# A nanobody interface with a bacterial PD-(D/E)XK nuclease domain-containing protein

The target was a PD-(D/E)XK nuclease domain-containing protein from bacteria.

Target sequence: MIKGGVGGANTTTGLVFEQKTSLESAITKIDGYRVVGSTVYKENTVVGTLLSKGSLYTKLLKPRGIDYKTVISKKLLPDDAYLNHTSNTLYIIEKKYQQGAGSVDEKLQTADFKIKQYRKLLAPLNIEVEFIYVLNDWYLQECYSDVLQYITDVGCSYYFGKIPVEVLGLGE

Starting nanobody, numbered sequentially rather than by an antibody scheme: QLQLVESGGGLVQAGGSMRLSCAASGSLDGYIAGWHRQAPGKQRELVAAIIKKLTYLDDSVKGRFTISRDNTKNTVYLQMNSLKVEDTAVYYCARYDSSPSGSFYWGQGTQVTVSS

Here is the predicted structure of the unmutated complex.
């Protein structure tokens, strides 16, 4: 009998854009791409901006005149965020890795609230927002099936282990 | 203990089709079941899963692969069309637990080889 491991431990998930790596490190592995500071280049052309965590505020919102305190009641810090300059779309990426039961399940249930909060922040700049979970195999257990359905029902997305570069408009 | 036995693998030319089957020794009803694959030197990755009424497909196989199951036969299927050389891997069937125990059940794997 082949028995699986604990919480995805026996399924070493991970590739380019792996759940356990930064978006910056994943982008630098794509042929023709490089990152300087927060700026993403394809060859010599700027194609996007990395806005993870506090950088969303210091490098995009504040310089463009958005004071988050007047828009949302509590600051949100994305795990990773990528602004695609061509599509004018901010991709918010939340990485959920779990190996035991806990409060993480309730964090998945907040997807609708979080994407609406980000959309309030970005609406004055006319930037579209997409919200994506990257999950490990732990979430393939049946008890999570309803929350996975909920994520898609509220217009968000999830991926297991990795995000295809094309989803973020990379590798085009 | 639940046993999963994959079948249907083999050699196929690029552009061809193949159907994998996974027979379970017990009920699959009420569980998520899926397929993973592992190419040489690579980590095992999820290919497809049935999550309630929805199917999840890795982006690399969308439009080409379809997952289905027959609960009366306790069998999960992976229909693979328009196969590419990069689909070459050992394909593993999995059934996941109903509660967060962290234990999963795996088959022995079946080799799929796509020749150009």
């Amino acid at each position: 009998m082949i028995k699986g491991g604990v919480g995805g431990a026996n399924t070493t998930t991970g590739l380019v854009f792996e759940q356990k790596t930064s978006l910056e490190s994943a982008i630098t592995k794509i042929d023709g791409y490089r990152v300087v500071g927060s700026t993403v280049y394809k060859e010599n052309t700027v194609v996007g901006t990395l806005l993870s965590k506090g950088s969303l505020y210091t490098k995009l919102l504040k310089p463009r005149g958005i004071d988050y305190k007047t828009v949302i009641s509590k600051k949100l810090l994305p795990d990773d965020a990528y602004l695609n300059h061509t599509s004018n779309t901010l991709y918010i990426i939340e990485k959920k890795y779990q190996q035991g039961a806990g409060s993480v399940d309730e964090k998945l249930q907040t997807a609708d609230f979080k994407i609406k909060q980000y959309r309030k922040l970005l609406a004055p700049l006319n930037i579209e927002v997409e919200f994506i979970y990257v999950l490990n195999d732990w979430y393939l257990q049946e008890c999570y099936s309803d929350v996975l359905q909920y994520i898609t029902d509220v217009g968000c997305s999830y991926y297991f282990g990795k995000i295809p570069v094309e989803v973020l408009g990379l590798g085009e | 203990q639940l046993q999963l036995v994959e079948s249907g693998g083999g050699l196929v030319q690029a552009g061809g089709s193949m159907r994998l089957s996974c027979a379970a020794s017990g009920s699959l009803d009420g569980y998520i079941a899926g397929w993973h694959r592992q190419a040489p030197g690579k980590q095992r990755e999820l290919v497809a899963a049935i999550i309630k009424k929805l199917t999840y497909l890795d982006d690399s196989v969308k439009g080409r692969f379809t997952i289905s199951r027959d609960n009366t036969k306790n069998t999960v299927y992976l229909q693979m069309n328009s196969l590419k050389v990069e689909d070459t891997a050992v394909y593993y069937c999995a059934r996941y637990d109903s509660s967060p125990s962290g234990s999963f059940y795996w088959g022995q794997g079946t080799q799929v080889t796509v020749s150009s």

All structures and binding outcomes described here were computational predictions, and none was measured.

## CDR3 and its neighbouring loops

The first candidate carried the nanobody mutations Y96→L/F104→W and ranked far lower than the starting design. In the starting CDR3, Y96 rested against target L140, while F104 lay against target D137 and Q141. The mutations shrank one aromatic side chain to an aliphatic one and enlarged the other. The candidate could not be placed reliably on the target, so there were no new contacts to show which change mattered.

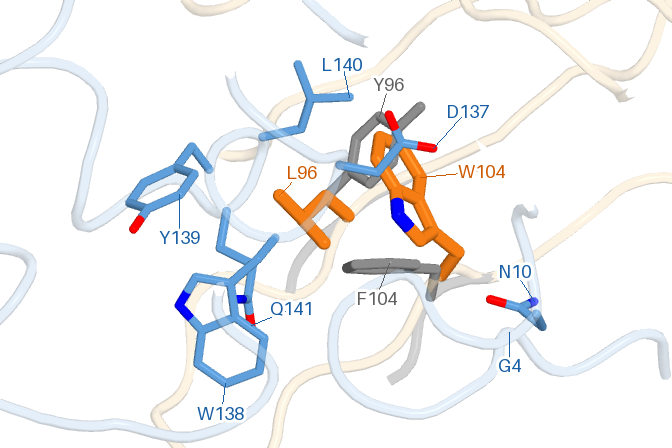
Overlay of Y96→L/F104→W near target D137, L140 and Q141, with old side chains gray, new ones orange and target residues blue. In every panel, a dashed line is a polar contact in that particular model; the text goes by what most predictions agree on, which may be fewer bonds.

With Y96→L/P100→D, also made from the starting design, the modelled interface deteriorated sharply. Nanobody P100 had nestled against target W138, C143 and Y144, and aspartate replaced its rigid, nonpolar ring with a charged group. No dependable binding geometry emerged, and the effects of the two mutations could not be separated.

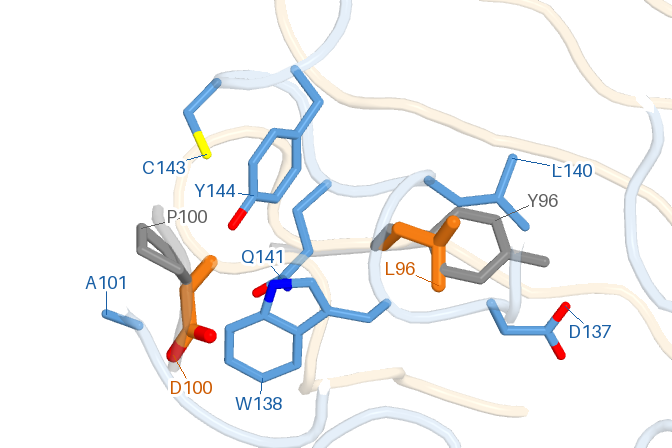
Overlay of Y96→L/P100→D with target W138, L140, C143 and Y144.

The candidate I32→T/K52→R/P100→D ranked far higher and became the best design so far. In CDR1, I32 had leaned on target L140 and E142. Threonine kept the L140 contact and hydrogen-bonded to the backbone of both residues, suggesting that a small polar side chain suited a spot where the target's main chain was accessible. In CDR2, K52 had formed salt bridges with target E142 and D146; R52 retained the first and still lay against target S145. Nanobody D100 only grazed the target.

The nanobody also shifted. Its I51 gained contact with target L140 and a backbone hydrogen bond to target S145, and its L54 reached that serine too, while its D97 lost a backbone hydrogen bond to target E142. No single mutation could be credited, and all three were carried forward.

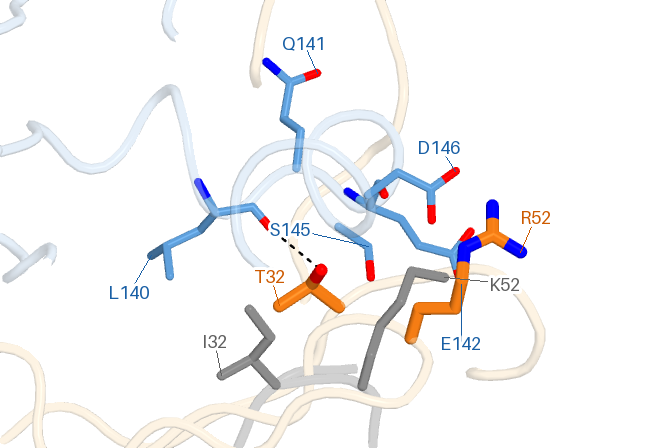
I32→T and K52→R beside target L140, E142, S145 and D146.

Adding G102→F/F104→M left the ranking essentially unchanged, and the pair was not kept. Nanobody G102 had scarcely reached target W138 and Q141, whereas phenylalanine lay against both and against target D137. Methionine at 104 exchanged contact with target L140 for contact with D137, and the backbone of nanobody Y31 gained a hydrogen bond to target E142. The extra contact brought no evident advantage.

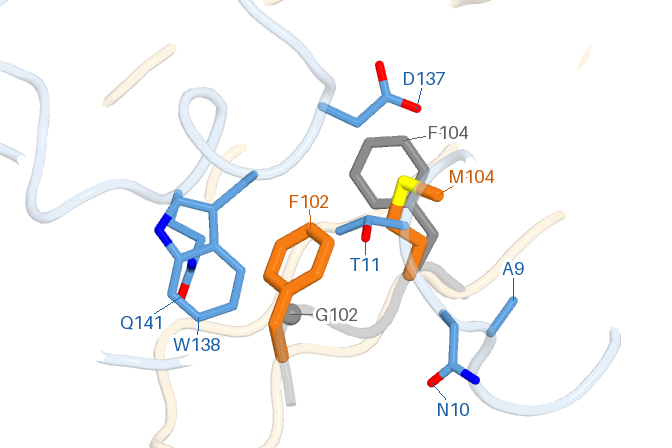
Overlay of G102→F/F104→M near target D137, W138 and Q141.

## CDR1 and CDR2 along target E142 and the Y158–F160 strand

The mutations R52→Q/Y56→F/S99→E produced a candidate that ranked lower than the best design so far. Glutamine still touched target E142 and S145 but could not form arginine's salt bridge. Phenylalanine stayed against target Y158, Y159 and F160 but lacked tyrosine's hydroxyl, and the hydrogen bond to the F160 backbone disappeared. Nanobody S99 had bonded through its backbone to target Q141, while E99 made no lasting contact. These polar losses plausibly outweighed a hydrogen bond that nanobody S98 gained with target E142 as the binder shifted.

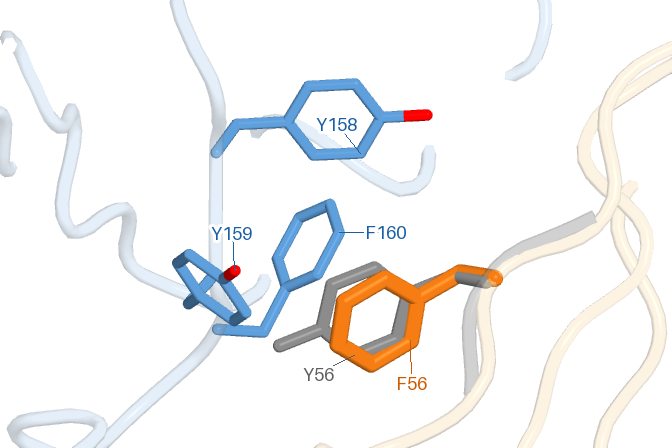
Overlay of Y56→F with target Y158, Y159 and F160.

After T32→M/R52→H/D100→I, the modelled interface deteriorated greatly. Methionine had no hydroxyl to offer where T32 had bonded to the backbone of target L140 and E142. Histidine, shorter than arginine and mostly neutral, was a poor chemical substitute in a salt bridge with target E142. Either loss could have contributed, as could the hydrophobic replacement of the lightly engaged nanobody D100, but the complex was too uncertain to tell.

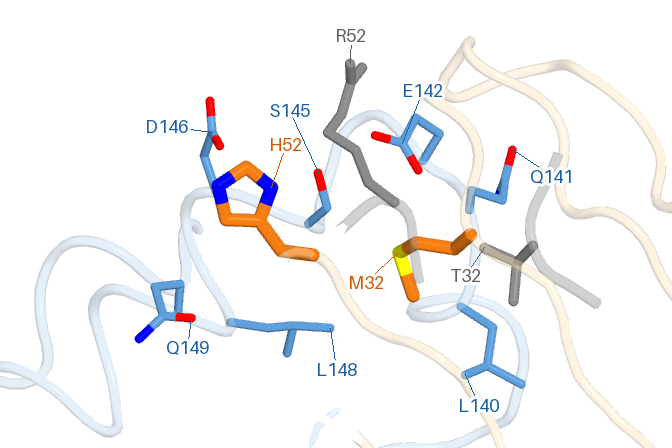
T32→M and R52→H with target L140, E142, S145 and D146.

T32→R/Y56→M ranked far lower than the best design so far. Both original residues had hydrogen-bonded to the target's backbone, T32 at L140 and E142 and Y56 at F160. A long, charged arginine may have fitted badly in threonine's place, and methionine gave up both the ring and the hydroxyl of tyrosine. Without a trustworthy placement of the nanobody, these explanations remained inferences.

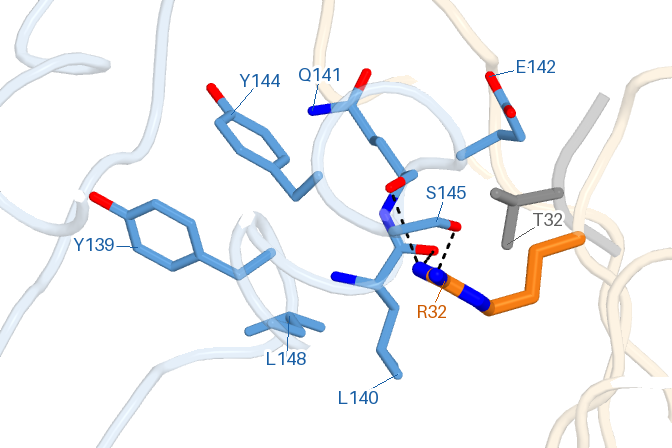
T32→R among target L140, Q141, E142 and S145.

The candidate L28→I/R52→G/G102→P ranked about level with the best design so far and was set aside. Neither residue at nanobody position 28 engaged the target consistently. Glycine at 52 gave up arginine's packing and salt bridge but bonded to target E142 through its backbone, and proline at 102 settled against target W138 and Q141, which glycine had only brushed. The binder moved, losing the backbone hydrogen bonds from its I51 to target S145 and its S99 to target Q141. Gains may have offset losses; in this combination, at least, the arginine was dispensable.

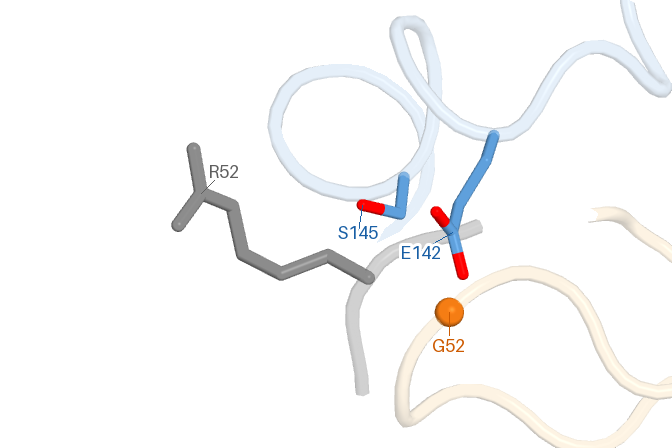
R52→G next to target E142 and S145.

## CDR3 near target D137 and CDR2 near target S145

With Y96→L/F104→Y, the modelled interface improved, and this candidate became the best design so far. Leucine preserved the contacts of nanobody Y96 with target L140 and Q141, so an aromatic ring was not required there. F104 had rested on target L140, whereas Y104 lay against target D137 and hydrogen-bonded to it. A phenolic hydroxyl is a good partner for a carboxylate, which made this bond a plausible source of the gain, although the mutation was not tested alone.

The binder shifted, giving up the backbone hydrogen bonds from its I51 to target S145 and its S99 to target Q141. Its R52 gained a backbone hydrogen bond to target E142 and now formed its salt bridge with target D146. Both mutations were carried forward, including Y96→L, which had earlier appeared in two much poorer candidates.

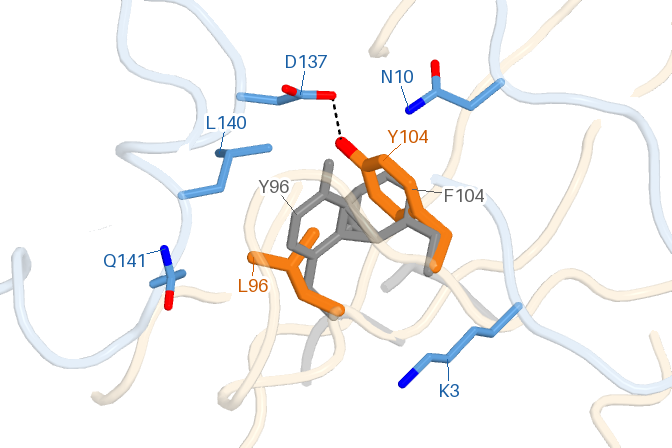
Overlay of Y96→L/F104→Y near target D137, L140 and Q141.

I51→K/S103→M/Y104→R ranked far lower than this new best design. Nanobody I51 had sat among target L140, S145, L148 and F160, a largely hydrophobic patch where burying a lysine would probably be costly. Arginine replaced the tyrosine bonded to target D137, while nanobody S103 had had no regular partner. The prediction gave no reliable arrangement in which to test these possibilities.

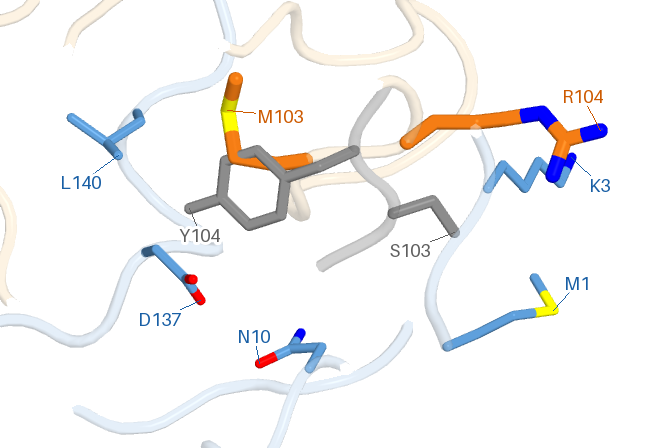
Overlay of S103→M and Y104→R with target K3, N10, D137 and L140.

The mutations A49→S/L54→I/S101→E caused a large deterioration in the modelled interface. Nanobody A49 had just reached target L140, and L54 had lain along target S145, L148 and Q149. Nanobody S101 had touched target Q99 and W138 and bonded to the Q99 backbone. Added polarity at 49, altered branching at 54 or a larger, charged residue at 101 might each have disturbed the fit, but the new contacts could not be resolved.

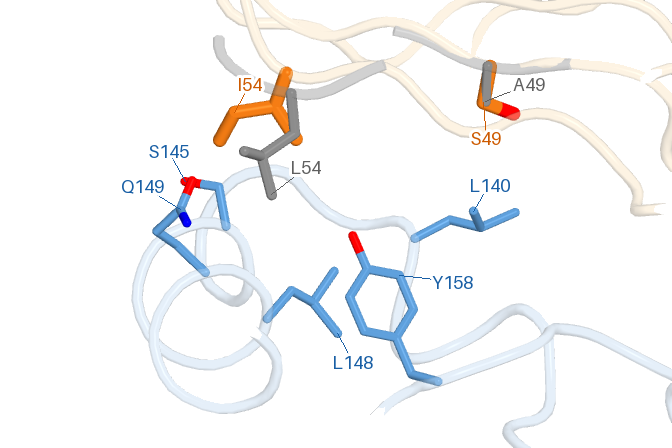
Overlay of A49→S and L54→I with target L140, S145, L148 and Q149.

The candidate R52→Q/S103→M/Y105→Q ranked lower than the best design so far. Glutamine at 52 kept only the contact with target S145, losing those with target E142 and the salt bridge to target D146. Two previously unengaged CDR3 positions now reached the target, M103 against G8 and Q105 faintly at G7, and nanobody G102 formed a backbone hydrogen bond with target T11. These additions apparently did not make up for the losses in CDR2.

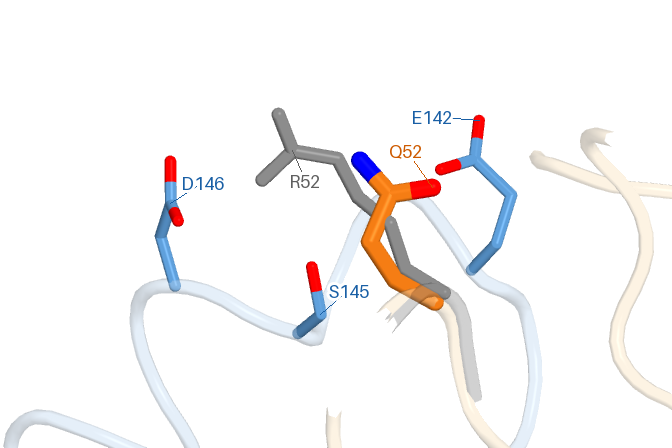
R52→Q beside target E142, S145 and D146.

Under R52→G/S101→D/Y104→W, the modelled interface deteriorated. Glycine lost the salt bridge to target D146 and this time only skimmed target E142. Aspartate at 101 lost serine's bond to the backbone of target Q99, leaving marginal contacts with target K3 and W138. Tryptophan still hydrogen-bonded to target D137 and lay against target L140, so the more visible losses were at nanobody positions 52 and 101, though a cost from the larger ring could not be excluded.

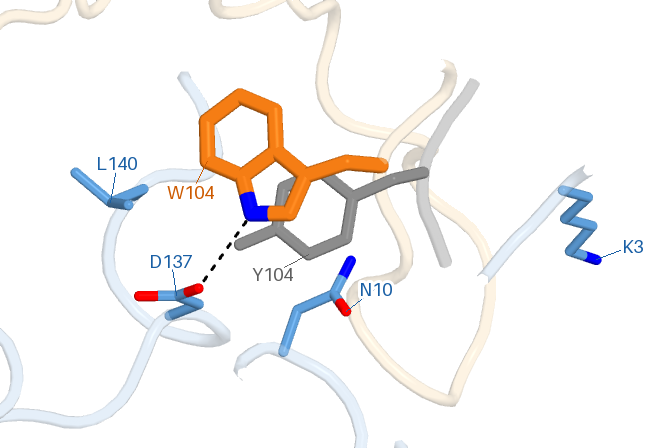
Y104→W with target K3, N10, D137 and L140.

## The flanks near target W138 and K162

Y56→F/D58→W/G102→Y ranked far lower than the best design so far. The mutations removed the hydroxyl of nanobody Y56, which had bonded to the backbone of target F160, and the charge of D58, which had paired with target K162. Tyrosine added bulk where nanobody G102 had lightly touched target N10 and W138. No credible complex was obtained, but since phenylalanine and proline had been tolerated at 102 in earlier combinations, the lost polar interactions seemed the likelier cause.

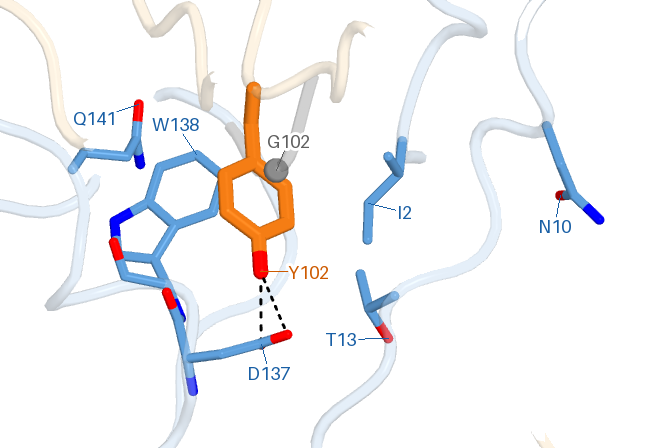
G102→Y near target N10, D137, W138 and Q141.

With R52→Q/Y104→D, the modelled interface deteriorated severely. Glutamine stayed against target E142 and S145 but lost the backbone hydrogen bond to the former and the salt bridge to target D146. Aspartate at 104 no longer engaged target D137, perhaps because like charges repel, and made only glancing contact with target M1, I2 and K3. As the binder shifted, its L96 lost contact with target Q141. New hydrogen bonds from nanobody T32 and S98 to target E142 did not rescue the candidate.

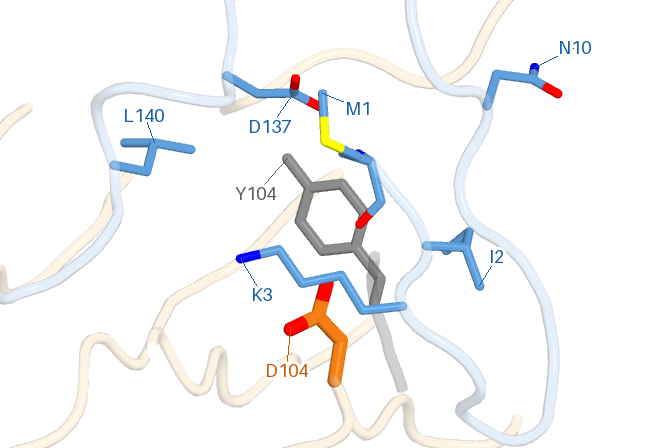
Y104→D with target M1, I2, K3 and D137.

The candidate L96→V/D97→Y/D100→L ranked much lower than the best design so far. Valine may have been too short to reproduce leucine's contacts with target L140 and Q141. Nanobody D97 had made no persistent contact and D100 had only brushed target W138, so their contacts offered little explanation. Replacing both aspartates might have altered the shape of CDR3, but the nanobody's position was too uncertain to judge.

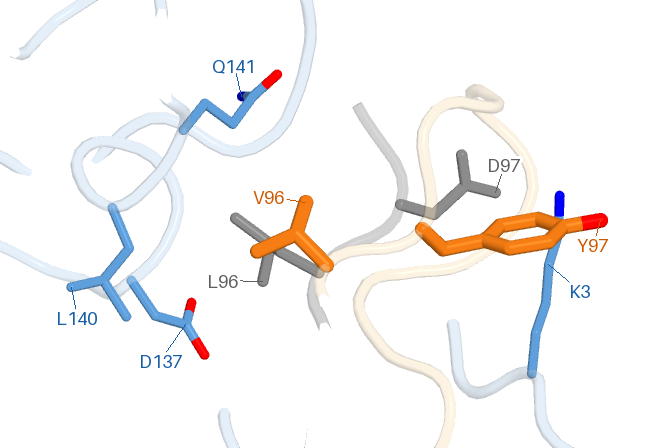
Overlay of L96→V and D97→Y with target D137, L140 and Q141.

G30→R/Y31→R/D58→E made no appreciable difference to the ranking and was not adopted. Arginine at 30 touched target E142 as lightly as glycine had. Nanobody residue 31 kept its hydrogen bond to that glutamate, a bond made through the backbone, and neither new arginine formed a salt bridge. Glutamate at 58 preserved the salt bridge with target K162 and added some packing against it, consistent with either acid serving there.

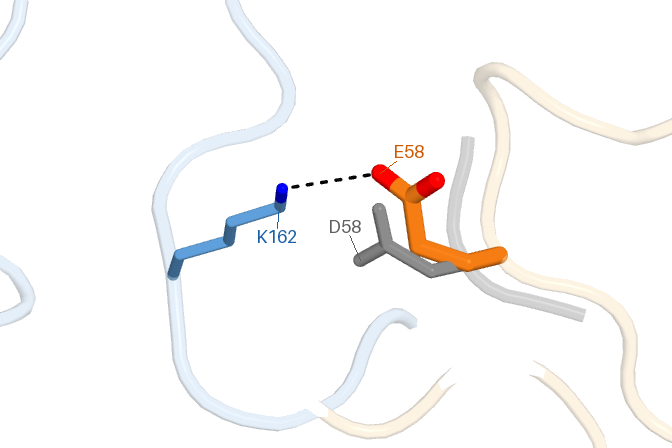
D58→E beside target K162.

## The interface as a whole

The best design overall carried I32→T/K52→R/Y96→L/P100→D/F104→Y. It ranked far higher than the starting design, and its interface was predicted with confidence.

Its sequence was: QLQLVESGGGLVQAGGSMRLSCAASGSLDGYTAGWHRQAPGKQRELVAAIIRKLTYLDDSVKGRFTISRDNTKNTVYLQMNSLKVEDTAVYYCARLDSSDSGSYYWGQGTQVTVSS

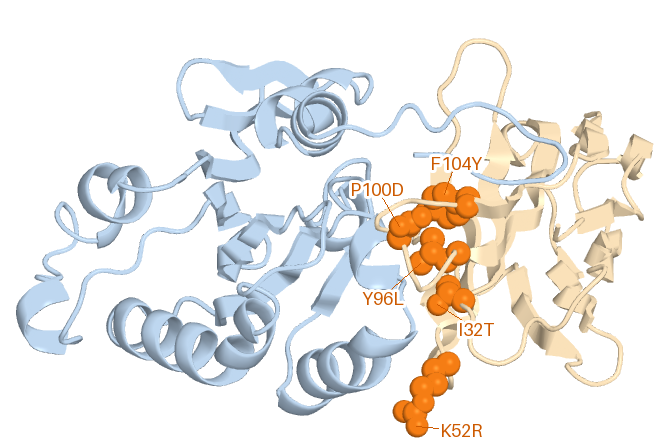
The whole complex, with the target pale blue, the nanobody pale orange and side chains that differ from the start shown as orange spheres.

The predictions favored a binder that covered the target's hydrophobic L140, L148 and F160 with aliphatic side chains, here nanobody L46, I51, L54 and L96. Around these, they favored hydroxyl-bearing residues that both packed and hydrogen-bonded: a small T32 at the backbone of target L140, Y56 along the target's Y158–F160 strand, S101 at target Q99 and Y104 at target D137. Complementary charges completed the modelled interface, with nanobody R52 and R69 facing target D146 and E142, and acids at nanobody positions 45 and 58 facing target K162.

Because mutations always came in groups, the cautions were inferences from combinations. The predictions disfavored candidates with long side chains at nanobody position 32, a charge at 51 or 104, glutamine or histidine at 52, a replacement for tyrosine at 56, or an acid at 101. Changes at 28, 30, 31 and 102 could be tolerated but brought no evident gain. Overall, the predictions favored keeping the nonpolar patch covered and the surrounding polar groups paired over simply adding contact.